Substitutions in a minibinder directed at a RelE/ParE family toxin

The target was a bacterial type II toxin-antitoxin system toxin of the RelE/ParE family: MKLTRPVSWIKAARKDFETFPLDVQSDILSALTMVADGVTPGVAKPLKGLDGGVFELALRHRGDAFRAVYALKIDSDIWVLHAFQKKSKHGIKTPLSEINLIRERLRRLQEALR

The starting design was an 87-residue minibinder: MDAAAETRRLLRRIEALDREYRGWLDGRIDREPERLRATLLEVLRVSREARGHPEAAEAFDRFFKKYTDFALSPGLFRSDRGDRLDQ

Folding the sequences together gives this model.
């Protein structure tokens, strides 16, 4: 029997994802099908500073960097918490503002699903 | 294989995908989880293959936009559970 987990989206994350170039959307969905099967994609890295089970997918498209953040340990679903374009070429990997947003969404989601 | 032949091959695959999704929406095709997953993987393969072929990429874009909610929902993806968090 094949164990495949559903993928669920924070509404704002899905809306942001839908603004990405279609090639990026397709690549993120491909990575998420691997995650759903229990496989960590090559473009995924654990996101430090959060509880275990939160990962960031890193995609590039024509010099632009795109990120999608998902969590494995909230419930039986895989949750996409955030999607954003990283605009800075000179700096900080994931800006603190994005980390804080992810942390807040994670907290609210865990509270809502209690 | 020449570019025109590859474009025609991709367009036919997109047409087949469109027929599959219409069948699901119309209730003519059962929504078996394994079949839904296999079809999604084909969608994603066609997406990547079409990138070098402008006409096929445009056709894929129209197909993907038409069925995005369905492609994200059935069996693998759920989009509505997170709505409570954006109140």
């Amino acid at each position: 029997m094949k164990l495949t987990r559903p993928v669920s989206w924070i509404k704002a994350a899905r809306k942001d994802f839908e603004t990405f170039p279609l090639d990026v959307q397709s690549d993120i969905l491909s990575a998420l099908t691997m995650v759903a099967d229990g496989v960590t994609p090559g473009v995924a890295k654990p996101l430090k500073g959060l509880d275990g089970g939160v990962f960031e997918l890193a995609l590039r498209h024509r010099g632009d960097a795109f990120r999608a953040v998902y969590a494995l340990k909230i419930d039986s679903d895989i949750w996409v918490l955030h999607a954003f374009q990283k605009k800075s070429k000179h700096g900080i990997k994931t800006p603190l503002s994005e980390i804080n947003l992810i942390r807040e969404r994670l907290r609210r989601l865990q509270e809502a699903l209690r | 294989m020449d570019a025109a032949a590859e474009t025609r091959r991709l367009l036919r695959r997109i047409e087949a995908l469109d027929r599959e999704y219409r069948g699901w929406l119309d209730g003519r095709i059962d929504r078996e989880p394994e079949r839904l997953r296999a079809t999604l993987l084909e969608v994603l393969r066609v997406s990547r293959e079409a990138r070098g072929h402008p006409e096929a990429a445009e056709a894929f874009d129209r197909f993907f936009k038409k069925y995005t909610d369905f492609a994200l929902s059935p069996g693998l993806f759920r989009s509505d559970r997170g709505d409570r968090l954006d109140q």

The binder's second and third helices lay against a helical stretch of the target from Leu22 to Asp37. Its C-terminal loop ran along the target's strand at Val7 and reached Trp79 and Leu109. All structures and binding effects were computed, and none was measured. Each mutant was built on and compared with the best design so far, termed the template. Substitutions always refer to the binder.

(1) L44Q replaced a second-helix leucine that packed against the target's Ser26, Leu29 and Ser30. Affinity was predicted to decrease. No reliable binding pose emerged, perhaps because a polar amide suited the surface around Leu29 poorly.

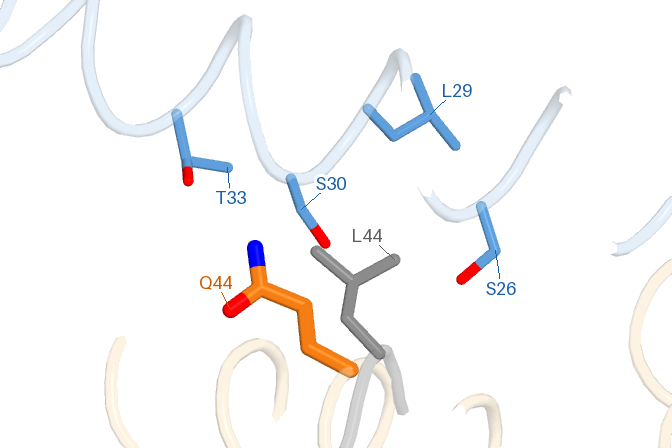
L44Q near target Ser26, Leu29, Ser30 and Thr33, with the old side chain gray, the new one orange and target residues blue. Only one of the repeated predictions is pictured each time, with dashes for its possible hydrogen bonds; the text follows the consensus of the predictions, so the two can differ.

(2) E34D and R51H were combined in the second helix. Glu34 had no stable contact, whereas Arg51 formed salt bridges with the target's Asp23 and Asp27 and hydrogen-bonded to the Asp23 backbone. The modelled complex seemed more loosely bound. Its pose was uncertain; a shorter, mostly neutral histidine would probably not sustain the bridges, although the substitutions were not separated.

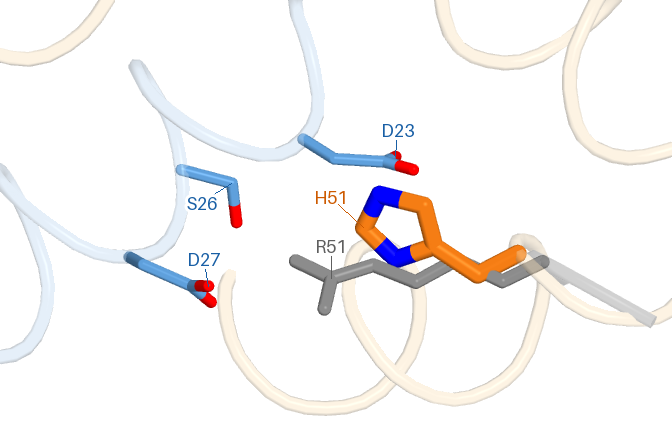
R51H near target Asp23, Ser26 and Asp27.

(3) L44I altered the leucine lying on target Ser26, Leu29 and Ser30, while D83E lengthened a loop aspartate that grazed target Lys11. Predicted engagement of the target waned. The binder could not be placed with confidence. Isoleucine's branching may have spoiled the fit, but either change could have been responsible.

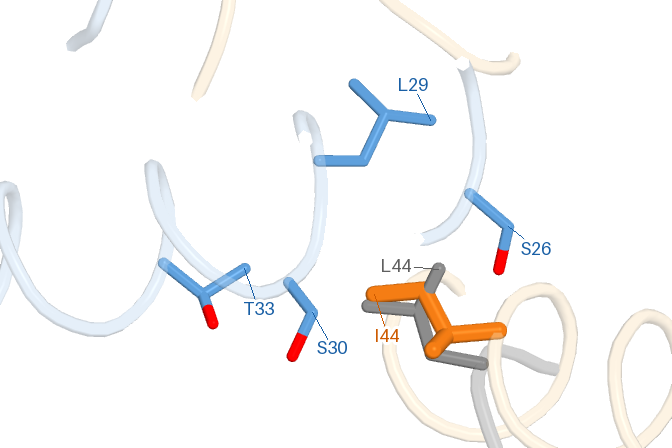
L44I near target Ser26, Leu29, Ser30 and Thr33.

(4) L85F enlarged a loop leucine that rested on the target's Ile10 and Leu109. This mutant was a stronger predicted hit and became the template. Phe85 kept those contacts and reached Ala112, and both it and binder Gly82 formed backbone hydrogen bonds with target Lys11. The ring probably filled the hydrophobic patch more fully and steadied the loop.

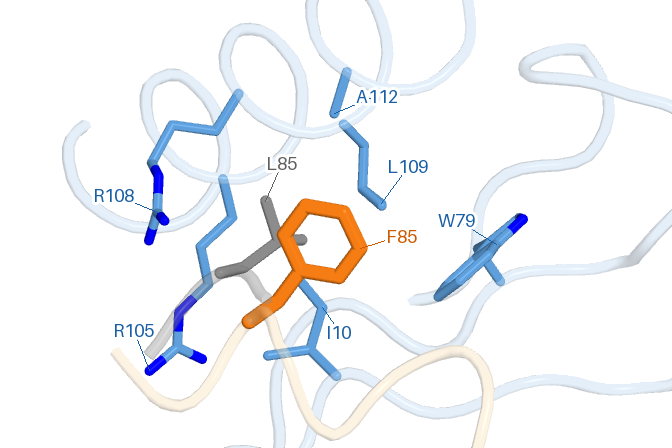
L85F among target Ile10, Trp79, Arg105, Arg108, Leu109 and Ala112.

(5) E34D was paired with R51Q. Glu34 now brushed target Lys2, and Arg51 still bridged Asp23 and Asp27. The pair greatly weakened predicted binding. No dependable pose was found, plausibly because glutamine lacked the charge to pair with the aspartates, though E34D may have contributed.

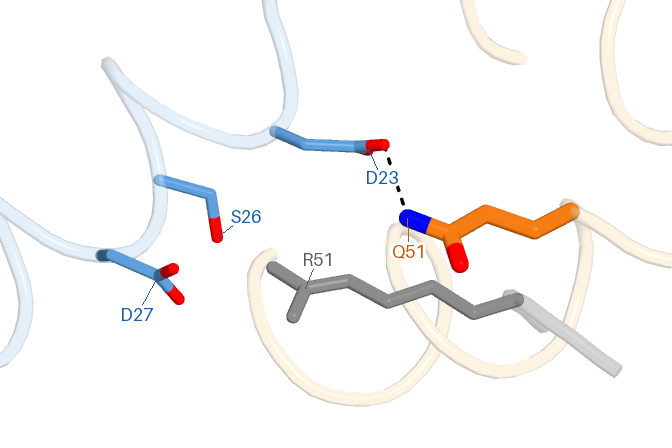
R51Q near target Asp23, Ser26 and Asp27.

(6) L41F exchanged a second-helix leucine that only lightly touched target Thr33. The computed affinity trailed that of the template. The pose was unresolved, so contacts offered no explanation, but the ring may have been too bulky here.

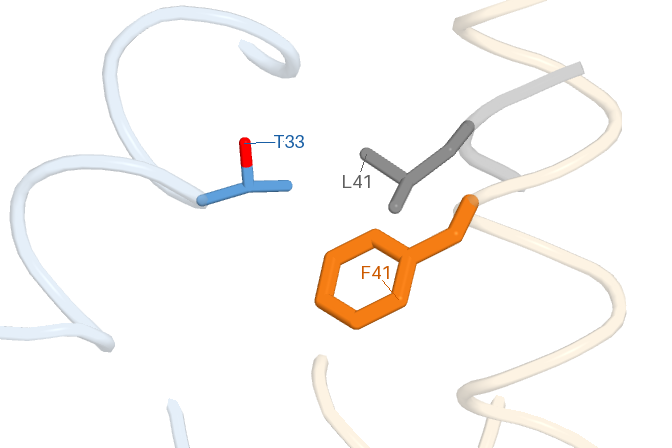
L41F beside target Thr33.

(7) L76K changed a loop leucine that packed on target Thr33 and shared a backbone hydrogen bond with Val7. Affinity was expected to fall sharply. No convincing pose remained. Lysine could in principle make the same backbone bond, which suggested that the cost lay in exchanging nonpolar packing for a charge.

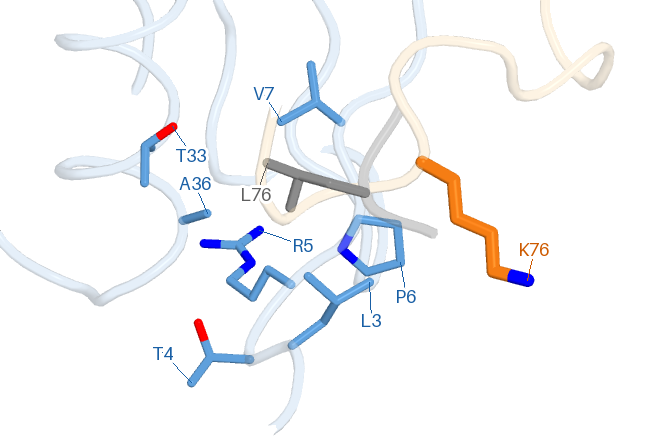
L76K near target Leu3 to Val7, Thr33 and Ala36.

(8) R81H replaced a loop arginine that formed salt bridges with target Asp75 and Asp77 and lay against Trp79. The complex seemed less tightly bound in the model. His81 kept only the Trp79 contact, so the lost bridges were the likely cause.

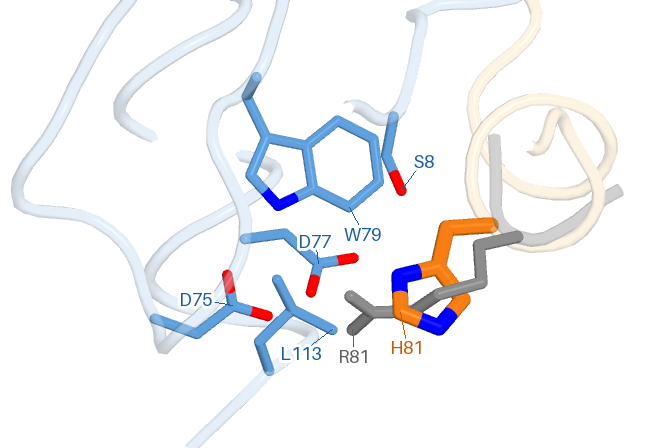
R81H near target Ser8, Asp75, Asp77, Trp79 and Leu113.

(9) R81Q put a neutral amide in place of the same arginine, the partner of Asp75, Asp77 and Trp79. Computed engagement of the target declined. Gln81 stayed on Trp79 and hydrogen-bonded to target Ser8 and Asp77, but neutral bonds apparently could not replace charge pairing.

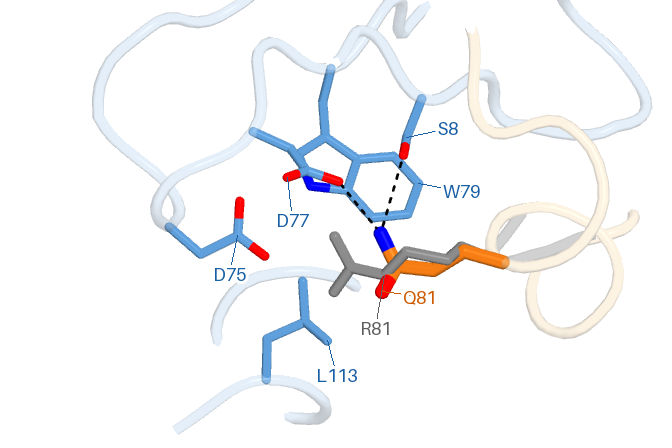
R81Q near target Ser8, Asp75, Asp77, Trp79 and Leu113.

(10) D69K reversed the charge of a third-helix aspartate that paired with target Arg14 but also sat near the like-charged Glu18. The mutant was a comparable predicted hit, and the template was retained. Lys69 packed on Glu18, and binder Phe85 gained a backbone bond with target Ala12. Relief of repulsion may have offset the lost salt bridge.

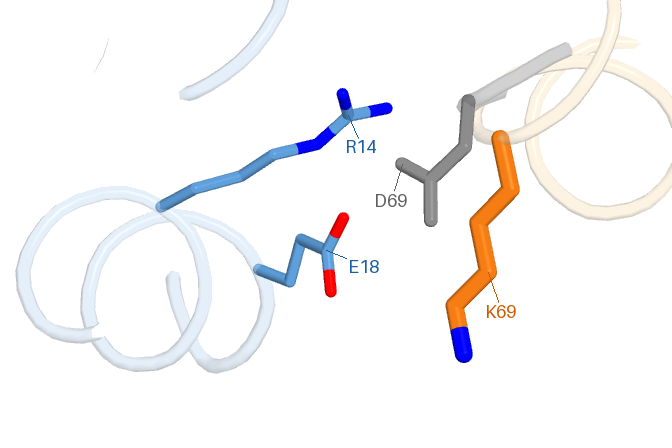
D69K near target Arg14 and Glu18.

(11) L44Y placed a large aromatic residue where leucine had met target Ser26, Leu29 and Ser30. It markedly weakened predicted binding. The model gave no trustworthy pose. Taken with L44Q, this suggested a snug site wanting a nonpolar side chain of moderate size.

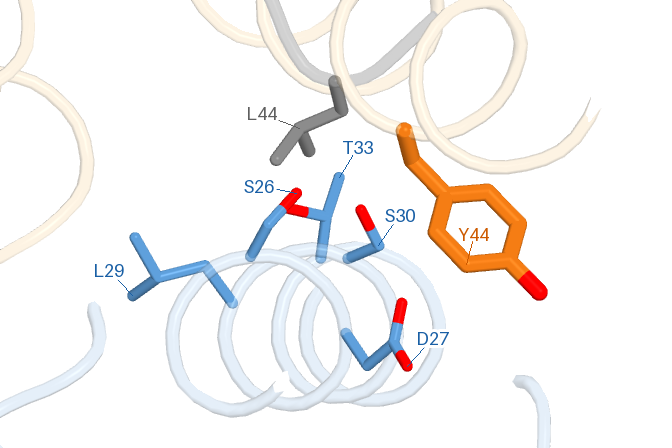
L44Y near target Ser26, Asp27, Leu29, Ser30 and Thr33.

(12) G82R added a side chain to the loop glycine whose backbone bonded to target Lys11. The predicted affinity fell short of the template's. Arg82 found no lasting partner, and backbone bonds from binder Phe85 to Lys11 and from binder Gln87 to target Arg105 also disappeared. The loop probably needed glycine's conformational freedom to lie against the target.

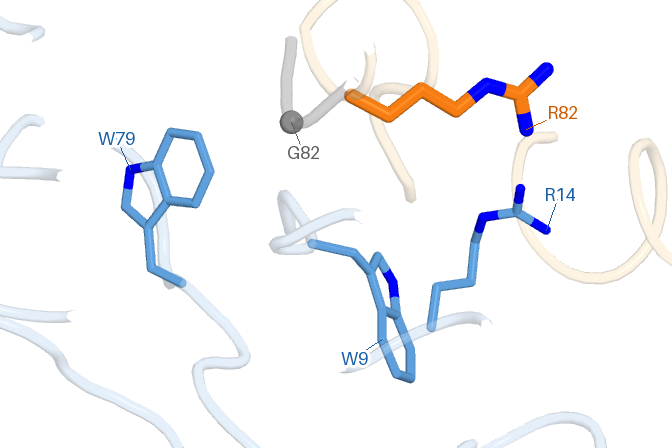
G82R near target Trp9, Arg14 and Trp79.

(13) R51Q alone replaced the arginine bridging target Asp23 and Asp27. Affinity was predicted to drop steeply. Again the pose was indeterminate. This substitution thus sufficed for a large loss without E34D, consistent with a need for positive charge opposite these aspartates.

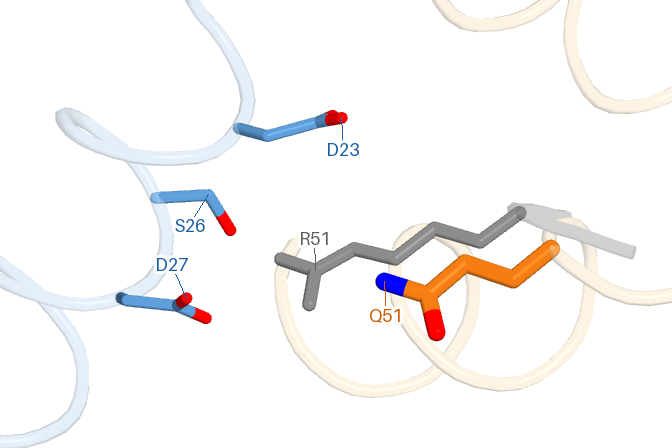
The single substitution R51Q near target Asp23, Ser26 and Asp27.

(14) D69S shortened and neutralized the aspartate lying between target Arg14 and Glu18. The modelled complex seemed far more tightly bound, and this mutant became the template. Ser69 packed on target Phe17 and hydrogen-bonded to Gln25, while binder Phe70 gained contacts with target Trp9 and Arg14. Since lysine had also removed the negative charge without benefit, a small neutral side chain probably let the helix settle more favorably.

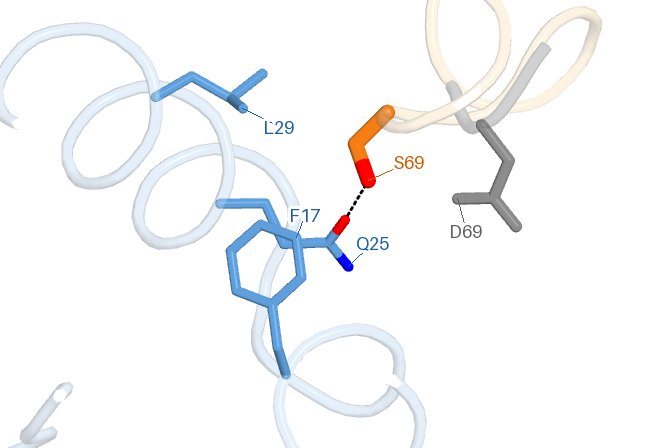
D69S near target Phe17, Gln25 and Leu29.

(15) L41T and L44I changed the leucines packed on target Thr33 and on Ser26, Leu29 and Ser30, respectively. Predicted engagement waned considerably. Thr41 made no persistent contact, Ile44 no longer reached Ser26, and binder Ser69 lost target Phe17 and Gln25. These β-branched residues may have packed less well along the helix, but their separate effects were unknown.

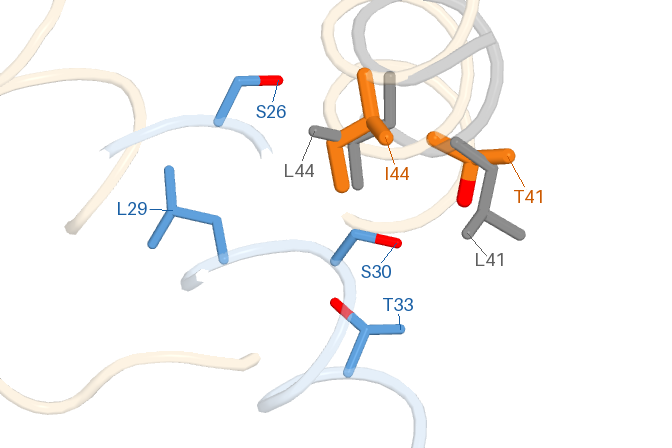
L41T and L44I near target Ser26, Leu29, Ser30 and Thr33.

(16) A57E introduced a charge at a third-helix alanine with no regular target contact. The mutant was a much weaker predicted hit. Glu57 made no steady contact either, yet binder Ser69 lost its hold on target Phe17 and Gln25. Local contacts did not explain the result; a shift in the binder's helices was one possibility.

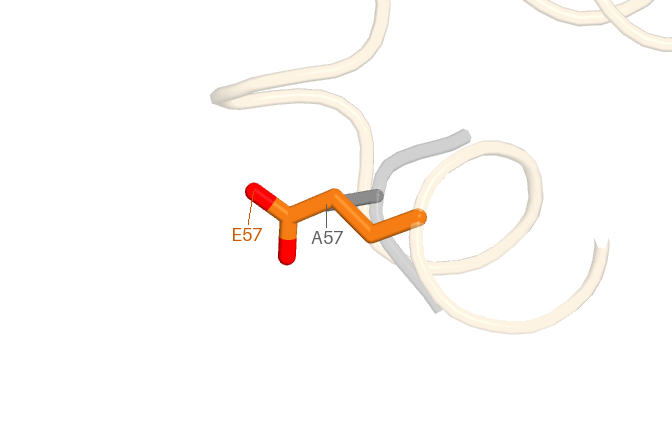
A57E, with no target residue close enough to be drawn.

(17) F85I removed the loop ring that packed on target Ile10, Trp79, Leu109 and Ala112 and whose backbone bonded to Lys11. It severely weakened computed binding. Ile85 touched Trp79, Leu109, Ala112 and Leu113 but left Ile10, which binder Asp86 now contacted. The backbone bonds from positions 82 and 85 to Lys11 vanished, as did the Ser69–Gln25 and Leu76–Thr33 contacts. As with leucine, an aliphatic side chain seemed to position the loop less well than the ring did.

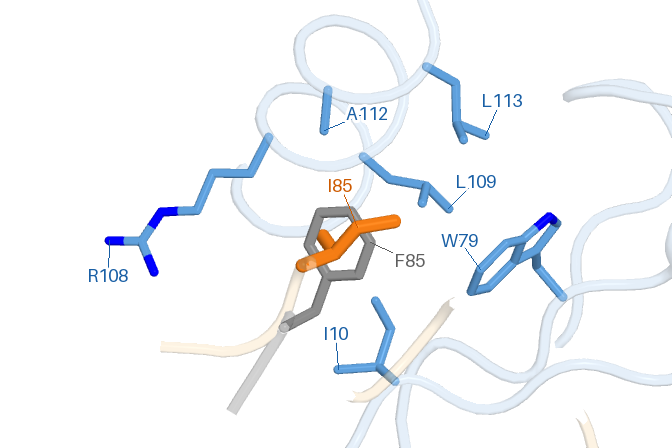
F85I among target Ile10, Trp79, Arg108, Leu109, Ala112 and Leu113.

(18) K66E and T68V changed third-helix residues that both lacked stable target contacts. The predicted affinity exceeded that of the template, and both were kept. Glu66 still had no partner, and Val68 just brushed target Gln25 and Leu29. Binder Leu72 gained target Phe17 and binder Arg78 gained Trp9 and Arg14, while Ser69 lost Phe17 and Gln25 and binder Phe64 lost Gln25. The gain may have reflected this repacking and could not be assigned to either substitution.

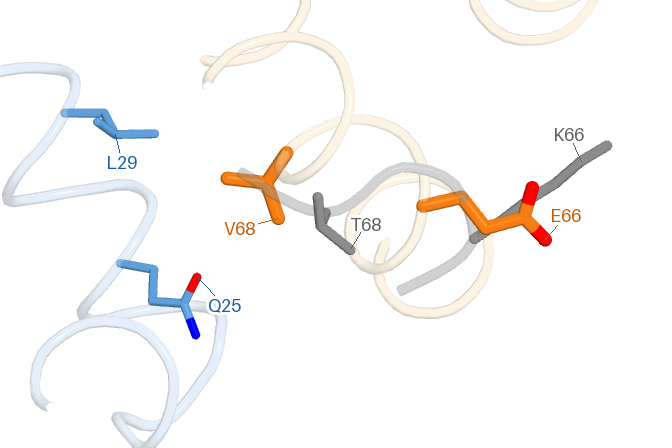
K66E and T68V, with target Gln25 and Leu29.

The best design carried K66E, T68V, D69S and L85F. It was predicted to bind far better than the starting design, with a confidently modelled interface: MDAAAETRRLLRRIEALDREYRGWLDGRIDREPERLRATLLEVLRVSREARGHPEAAEAFDRFFKEYVSFALSPGLFRSDRGDRFDQ

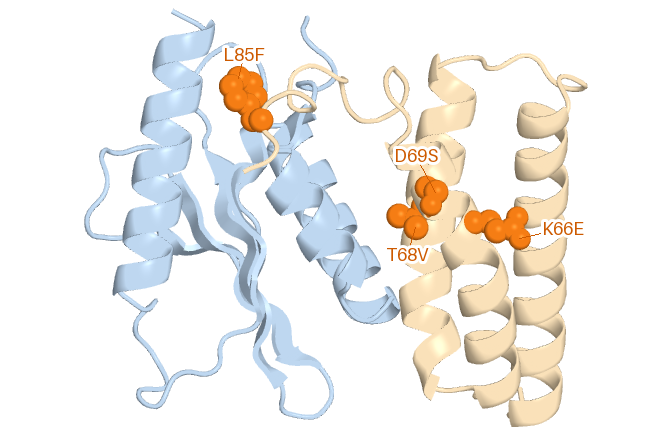
The final complex, with the target pale blue, the binder pale orange and side chains differing from the start as orange spheres.

Overall, the predictions favored arginine at binder positions 51 and 81, facing the target's Asp23/Asp27 and Asp75/Asp77 pairs. They favored leucine at 41 and 44 against the target helix from Ser26 to Thr33, and phenylalanine at 85 on the patch formed by Ile10, Leu109 and Ala112. Glycine at 82 suited the backbone pairing with target Lys11. A small neutral serine was preferred at 69, although its direct contacts did not persist, and Glu66 and Val68 were supported only as a pair. The salt bridge from binder Arg37 to target Asp37 was present at both start and finish but was never tested. The changes to avoid, by these predictions, were loss of charge at 51 or 81, bulky rings at 41 or 44, a polar amide at 44, an aliphatic residue at 85, lysine at 76, arginine at 82 and glutamate at 57.